Designing a nanobody against 7,8-dihydroneopterin aldolase

The target is 7,8-dihydroneopterin aldolase from Legionellales, an enzyme of folate biosynthesis. The site is mostly helical, with a few flanking loop residues, and mixes hydrophobic, polar and charged side chains.

The target sequence, which may be one domain of the protein: MDTLHIKALNVSTKIGVYAWEQRINQQLLIDISIETDISACEDDLSKTIDYAALCETVTHFVEANSFQLIETVANEVAQLIQQQFKVAQITVAVSKPHAVKNAGTIQVIVRR

The starting binder, a nanobody of 116 residues: EVQLQASGGGLVQAGGSLRLSCAASRSISEFYMMGWYRQAPGKQRELVASINRKGSTIYPDSVKGRFAISRDNAENTVYLQMNSLKPEDTAVYYCNTIGKGARSFWGQGTQVTVSS

This is the structural model for those sequences.
Amino acid sequence: MDTLHIKALNVSTKIGVYAWEQRINQQLLIDISIETDISACEDDLSKTIDYAALCETVTHFVEANSFQLIETVANEVAQLIQQQFKVAQITVAVSKPHAVKNAGTIQVIVRR
Amino acid sequence: EVQLQASGGGLVQAGGSLRLSCAASRSISEFYMMGWYRQAPGKQRELVASINRKGSTIYPDSVKGRFAISRDNAENTVYLQMNSLKPEDTAVYYCNTIGKGARSFWGQGTQVTVSS
């Protein structure tokens, strides 16, 4: 089984449980892994996942919303992709850089 | 539960125009995204246009410059203006909304047929 990876999709949204976090936009990084059969695409976009549309759809959804938990972002992005692009198995990782000063990033990973 | 009623399809000559409407049973200001998808026989459903709550739009290259999505919050309706139609645009067009919890709702679809 082959895999489509989208790495470090940069989105800007309100994220966090504190009131000040809900007044500013912060960057999240989203990694998306989709199991797919690459050999079936026949060099034809209509027979494979349109990753440009996928990235734009995820970005537009996240940026139109506000969130408290990155767990919620990860779960809702996974559900969005499965419903809109009809993928069966997906892994979504959401990273919040600078969430803890002495950690490079905090990341949540959901598999669906 | 959200009900979406799509209308405005029909038969049109190549180069012509159509305007699709999608009326929602609830206020469309509640949704984070609204969009139009199309599906031709034997093909996967594909995005045609999307508009988010902040008014930002996306279009695939195949329709960019020819199609325009808009929303009217007072009428609870999303529109797709389709210009310079081509036979390749022939499909069933579906409207879709995405709300809280990434919940997705779909309309029944309206047939668009473009003759050469």

Numbering runs sequentially along each chain and does not follow an antibody scheme. Every structure here is generated by a model, and every effect on binding is a prediction from those structures, with nothing measured.

At the start, the binder's CDR1 rests Y32 against target F61 and N65, and M33 against target T57, H60 and F61. Its CDR2 lies along target E56, H60, E63 and A64. Its CDR3 covers target F61 and L80 and makes hydrogen bonds to target E76, Q83 and Q84. Each round alters the best design so far, called the incumbent, and is compared with it.

Round 1 changes N to S at position 96, in CDR3, and is predicted to diminish binding. Binder N96 only grazes target Q84, yet with serine the model finds no reliable pose. Serine may be too short to serve this polar spot, though so faint a contact hardly explains the loss. The starting design remains the incumbent.

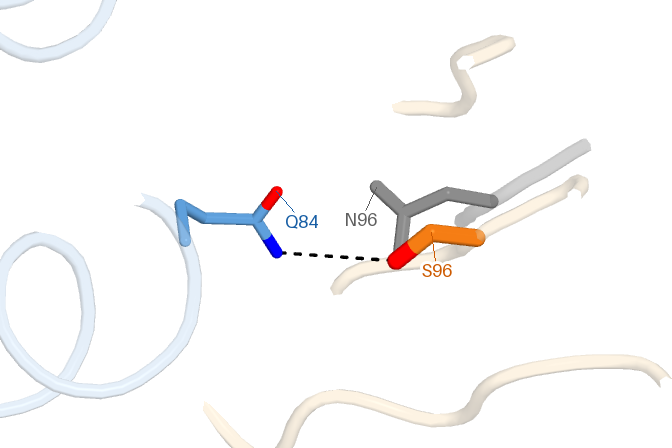
N to S at binder position 96 beside target Q84, with the old side chain in gray, the new one in orange and target residues in blue. The close-ups each come from a single predicted structure, whose polar contacts are dashed; the text counts only contacts that most of the models share.

Round 2 changes I to V at position 98, also in CDR3, and the variant outperforms the incumbent in silico. Isoleucine touches target F61, L80 and Q84. Valine, one carbon smaller, keeps the two hydrophobic partners and no longer presses on the polar Q84, while binder K54 gains contact with target E63. The smaller branched side chain probably fits this patch more comfortably, and V98 is carried forward.

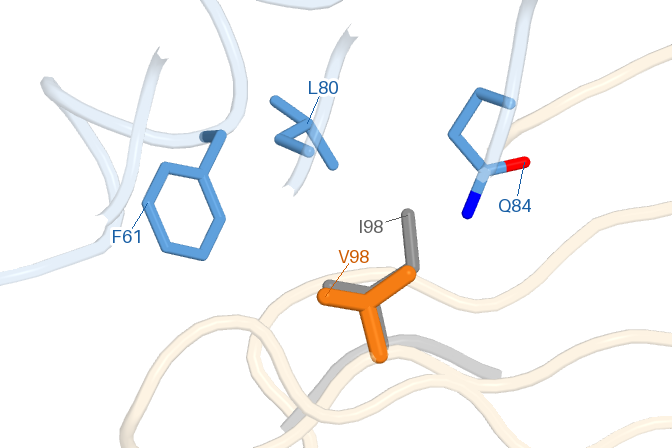
I to V at binder position 98, with target F61, L80 and Q84.

Round 3 changes Y to D at position 32, in CDR1. By the model, this design is far less likely to bind. Tyrosine lies against target F61 and N65, whereas the aspartate variant has no dependable pose. A plausible reason is that a carboxylate pays to shed its water and gets little back from a phenylalanine ring. Y32 stays.

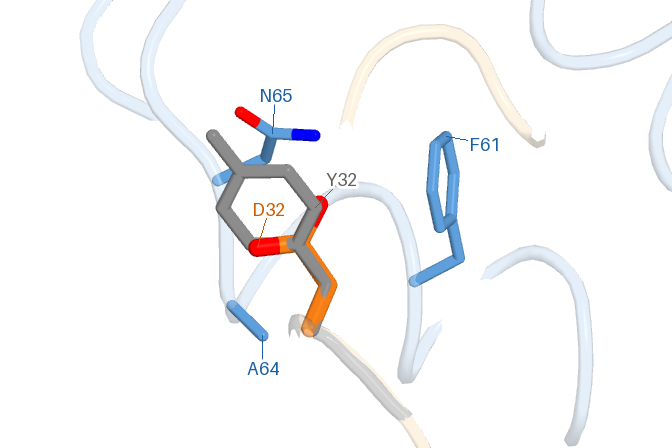
Y to D at binder position 32, with the variant laid onto the earlier design's pose near target F61, A64 and N65.

Round 4 changes V to L at position 98 and is predicted to diminish binding sharply. Valine's packing against target F61 and L80 gives way to a complex the model cannot place with confidence. Leucine is the same size as the original isoleucine, so shape seems to matter: valine and isoleucine branch next to the backbone, and leucine one carbon farther out. The incumbent keeps V98.

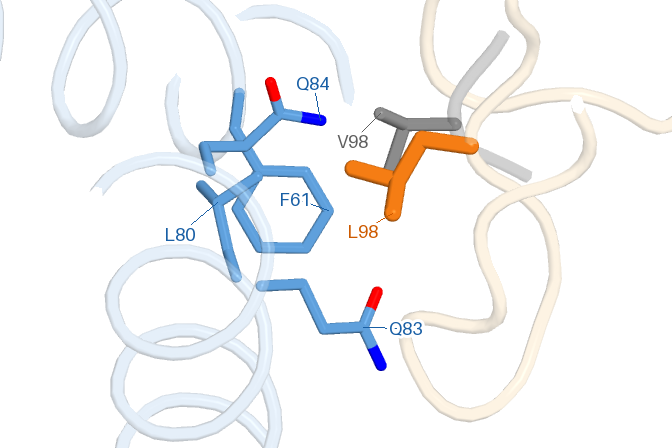
V to L at binder position 98, with target F61, L80, Q83 and Q84.

Round 5 pairs R to G at position 53, in CDR2, with N to A at position 96, and underperforms badly in silico. In the incumbent, binder R53 brushes target A64 and binder N96 now donates or accepts a hydrogen bond at target Q84. Neither replacement holds a consistent contact, and binder K54 stops packing against target E63 and A64. Glycine may loosen the loop and alanine's side chain cannot hydrogen bond, but the two effects cannot be separated. Both changes are dropped.

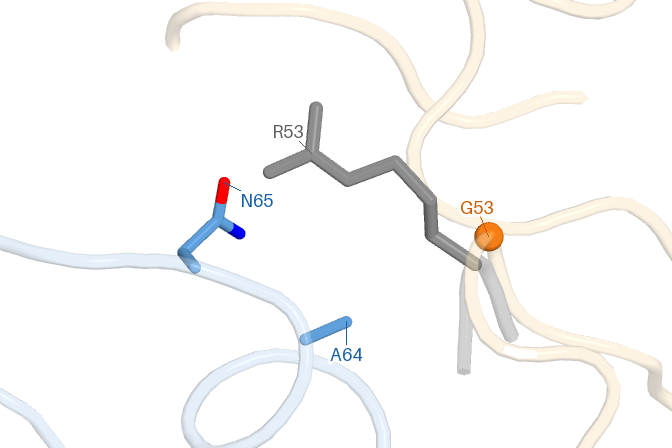
R to G at binder position 53, with target A64 and N65.

Round 6 combines K to R at position 54, in CDR2, with V to Q at position 98. The model makes this variant much less likely to bind. Binder K54 had a hydrogen bond to the backbone of target E63, and binder V98 sat on target F61 and L80; now no trustworthy pose emerges. A polar amide on that hydrophobic patch is a natural suspect, though the pair does not prove it. The incumbent stands.

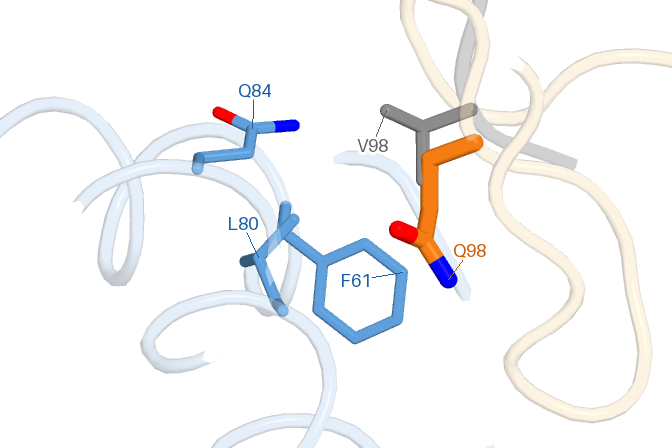
V to Q at binder position 98, with target F61, L80 and Q84.

Round 7 changes N to H at position 52, in CDR2, and a large drop in binding is predicted. Asparagine packs against target H60 and A64 and hydrogen bonds to the H60 backbone. Histidine retains only A64. Binder Y32 also loses target F61 and binder K54 loses target E63, while the framework picks up contacts with target S46, K47 and T48. The ring is probably too bulky to sit so close to the helix, and N52 is kept.

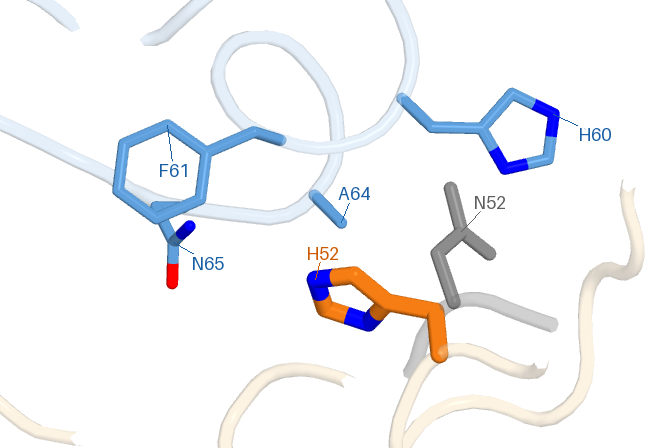
N to H at binder position 52, with target H60, F61, A64 and N65.

Round 8 changes I to Y at position 58, in CDR2, and outperforms the incumbent by a wide margin in silico. Isoleucine touches target E56 and H60, while tyrosine lies against target A53 and E56, farther along the helix. Other contacts appear too: binder Y32 reaches target A64, binder N52 hydrogen bonds to target E63, and binder S56 meets target H60. The broad ring may cover the helix surface better and help seat its neighbors. Y58 joins V98 in the new incumbent.

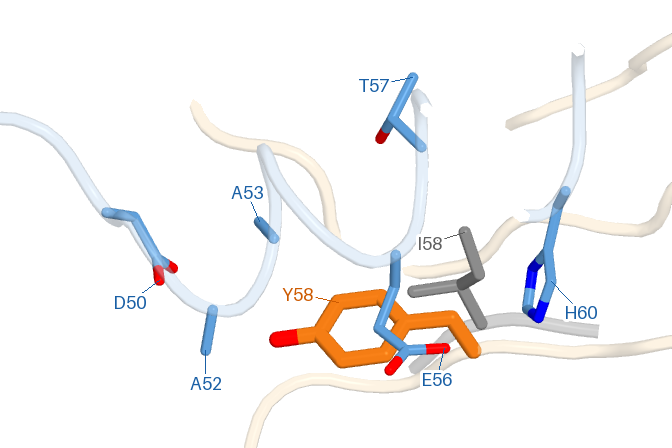
I to Y at binder position 58, with target D50, A52, A53, E56, T57 and H60.

Round 9 changes M to Y at position 33, in CDR1, and N to T at position 96. Together they are predicted to diminish binding greatly. The nanobody adopts a different pose, in which Y33 keeps methionine's contacts with target T57 and H60 but misses F61. Binder T96 hydrogen bonds to target H60, where asparagine had reached Q84. Either change could be responsible for the shift, and neither is kept.

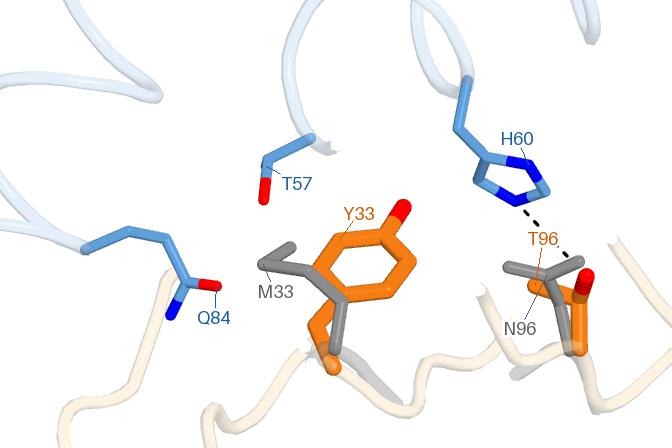
M to Y at binder position 33 and N to T at 96, with the old binder laid onto the new pose near target T57, H60 and Q84.

Round 10 makes two CDR2 changes, K to R at position 54 and T to R at position 57, and performs about level with the incumbent in silico. Binder R54 still packs against target E63 and A64, though without lysine's hydrogen bond to the backbone. Binder position 57 only skims target H60 with either residue. Arginine at 54 thus seems tolerable, which adds to the suspicion on glutamine in round 6. The incumbent is unchanged.

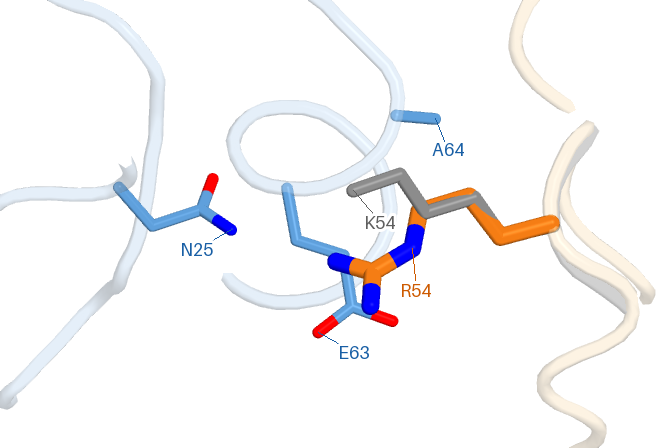
K to R at binder position 54, with target N25, E63 and A64.

Round 11 changes Y to K at position 58, giving a design that is far less likely to bind, by the model. Lysine might seem a good partner for target E56, but it leaves both E56 and A53 and settles against target H60. Binder M33 loses target T57, and two gains from round 8, Y32 on target A64 and N52 on target E63, disappear. A flexible, charged chain apparently cannot replace the ring, so Y58 stays.

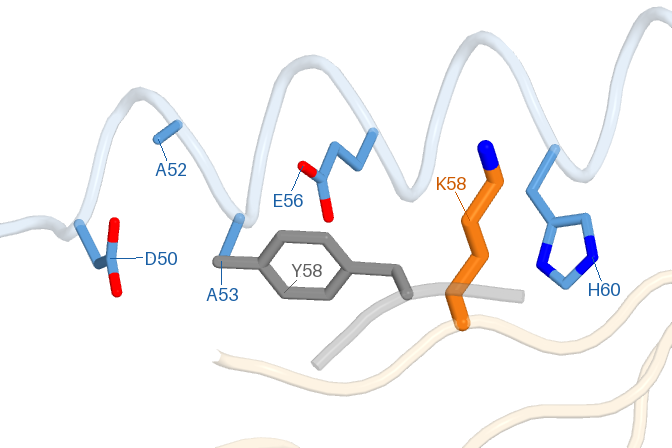
Y to K at binder position 58, with target D50, A52, A53, E56 and H60.

Round 12 changes S to K at position 56, in CDR2, and leaves predicted binding essentially unchanged. Serine touches target H60 and hydrogen bonds to target E63. Lysine keeps the first contact but forms no salt bridge in place of the second, and binder N52 also loses its bond to E63. The position seems to have room for a long side chain, but positive charge alone brings no evident benefit. The change is not adopted.

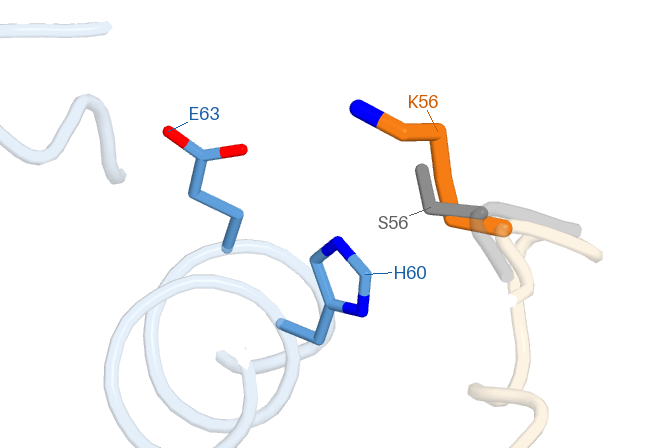
S to K at binder position 56, with target H60 and E63.

Round 13 changes A to S at position 102, in CDR3, and underperforms heavily in silico. Alanine nestles among target F61, E76, Q79 and L80, and its backbone hydrogen bonds to target Q79 and Q83. Serine keeps no stable contact with the target. The added hydroxyl probably finds neither room nor a partner in this snug, partly hydrophobic spot. A102 is retained.

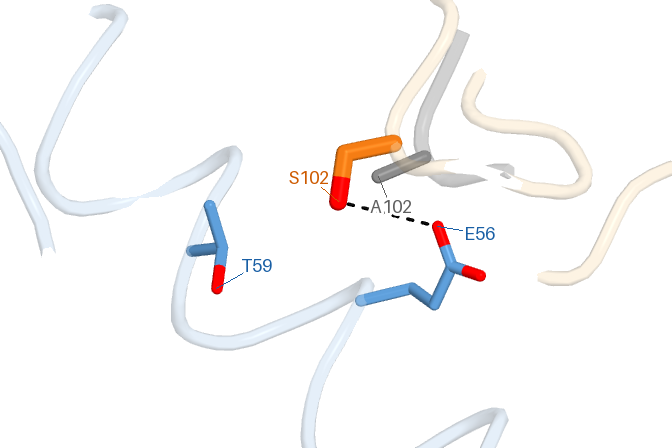
A to S at binder position 102, with the old binder laid onto the new pose near target E56 and T59.

Round 14 changes Y to L at position 58 and is predicted to diminish binding substantially. Leucine holds on to target E56 but misses A53. Once again binder Y32 loses target A64 and binder N52 loses target E63, and new framework contacts with target S46 and Q84 do not compensate. As with the original isoleucine, hydrophobicity without the ring's reach appears insufficient. Tyrosine remains.

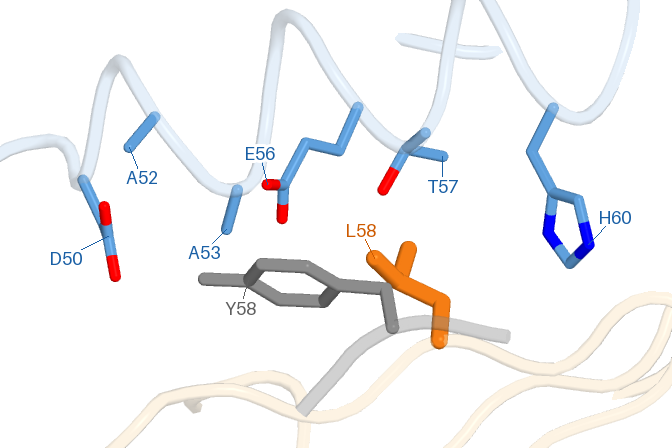
Y to L at binder position 58, with target D50, A52, A53, E56, T57 and H60.

Round 15 brings Y to V at position 32 together with S to R at position 56, and the pair is predicted to boost binding. Valine preserves tyrosine's contacts with target F61, A64 and N65, so an aromatic ring seems unnecessary there. Arginine packs against target H60 and E63 and turns serine's hydrogen bond with E63 into a salt bridge, which lysine did not make. Binder R53 also gains a hydrogen bond to the backbone of target A64. The salt bridge is an appealing explanation, but neither change is tested alone. Both enter the incumbent.

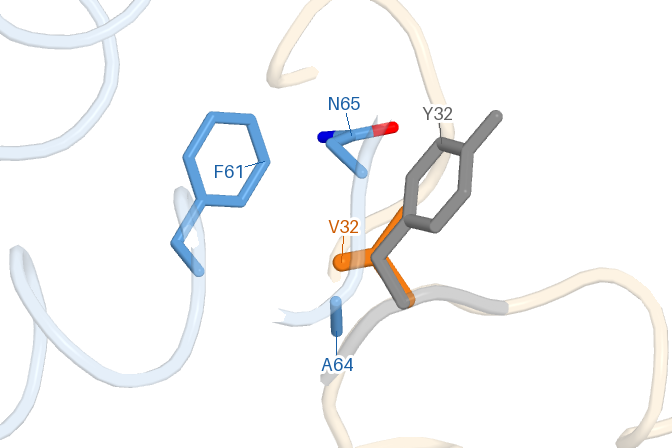
Y to V at binder position 32, with target F61, A64 and N65.

Round 16 changes Y to T at position 58, and the design is less likely to bind, by the model. Threonine touches target E56 and adds a hydrogen bond to target H60, but it does not reach A53. Binder K54 stops packing on target E63, and binder A102 on target L80. The new bond apparently does not repay the lost coverage, and Y58 is kept.

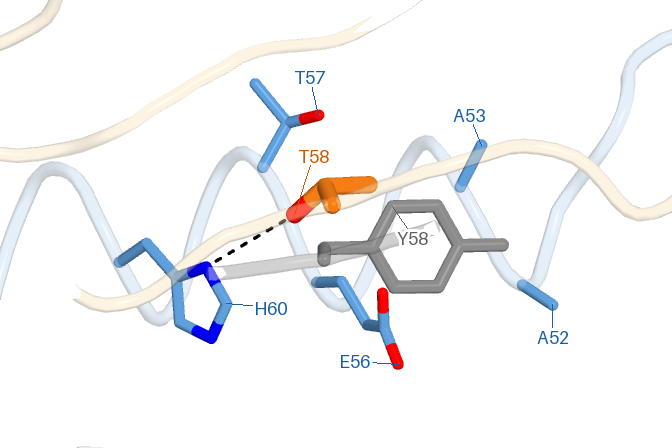
Y to T at binder position 58, with target A52, A53, E56, T57 and H60.

The best design overall comes from round 15 and carries four changes: Y to V at position 32, S to R at 56, I to Y at 58 and I to V at 98. It far outperforms the starting design in silico, and its interface is modelled with confidence.

Its sequence is: EVQLQASGGGLVQAGGSLRLSCAASRSISEFVMMGWYRQAPGKQRELVASINRKGRTYYPDSVKGRFAISRDNAENTVYLQMNSLKPEDTAVYYCNTVGKGARSFWGQGTQVTVSS

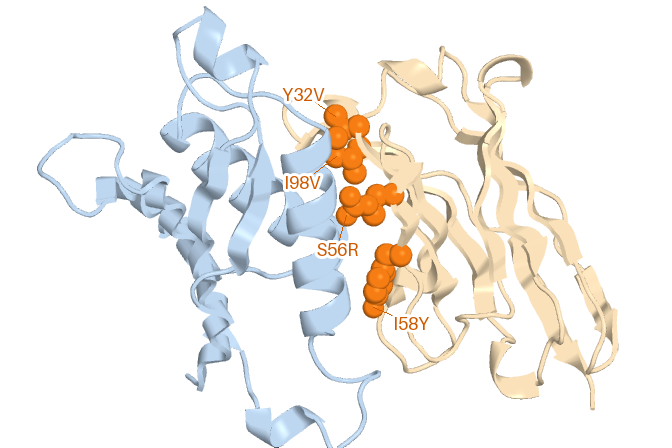
The whole final complex, with the target in pale blue, the binder in pale orange and the side chains that differ from the start as orange spheres.

The predictions favor a binder that covers target F61 and L80 with compact nonpolar side chains: valine at position 98 and alanine at 102. Binder M33 and an uncharged residue at 32, valine or tyrosine, complete the packing around F61. Along the same target helix, they favor tyrosine at binder position 58, whose ring reaches both A53 and E56.

Around that core, the favored contacts are polar. Binder N52 hydrogen bonds to target H60 and E63, and binder N96 to target Q84. Arginine at 56 pairs with target E63, although its benefit is seen only alongside V32, and position 54 appears to accept lysine or arginine.

The predictions argue against aspartate at binder position 32, histidine at 52, serine at 96 or 102, and leucine at 98, and less directly against glutamine at 98. At position 58, every tested alternative to tyrosine is expected to bind less well. Across the site, modelled binding seems to depend on precise fit, and a residue of broadly similar chemistry is often not enough.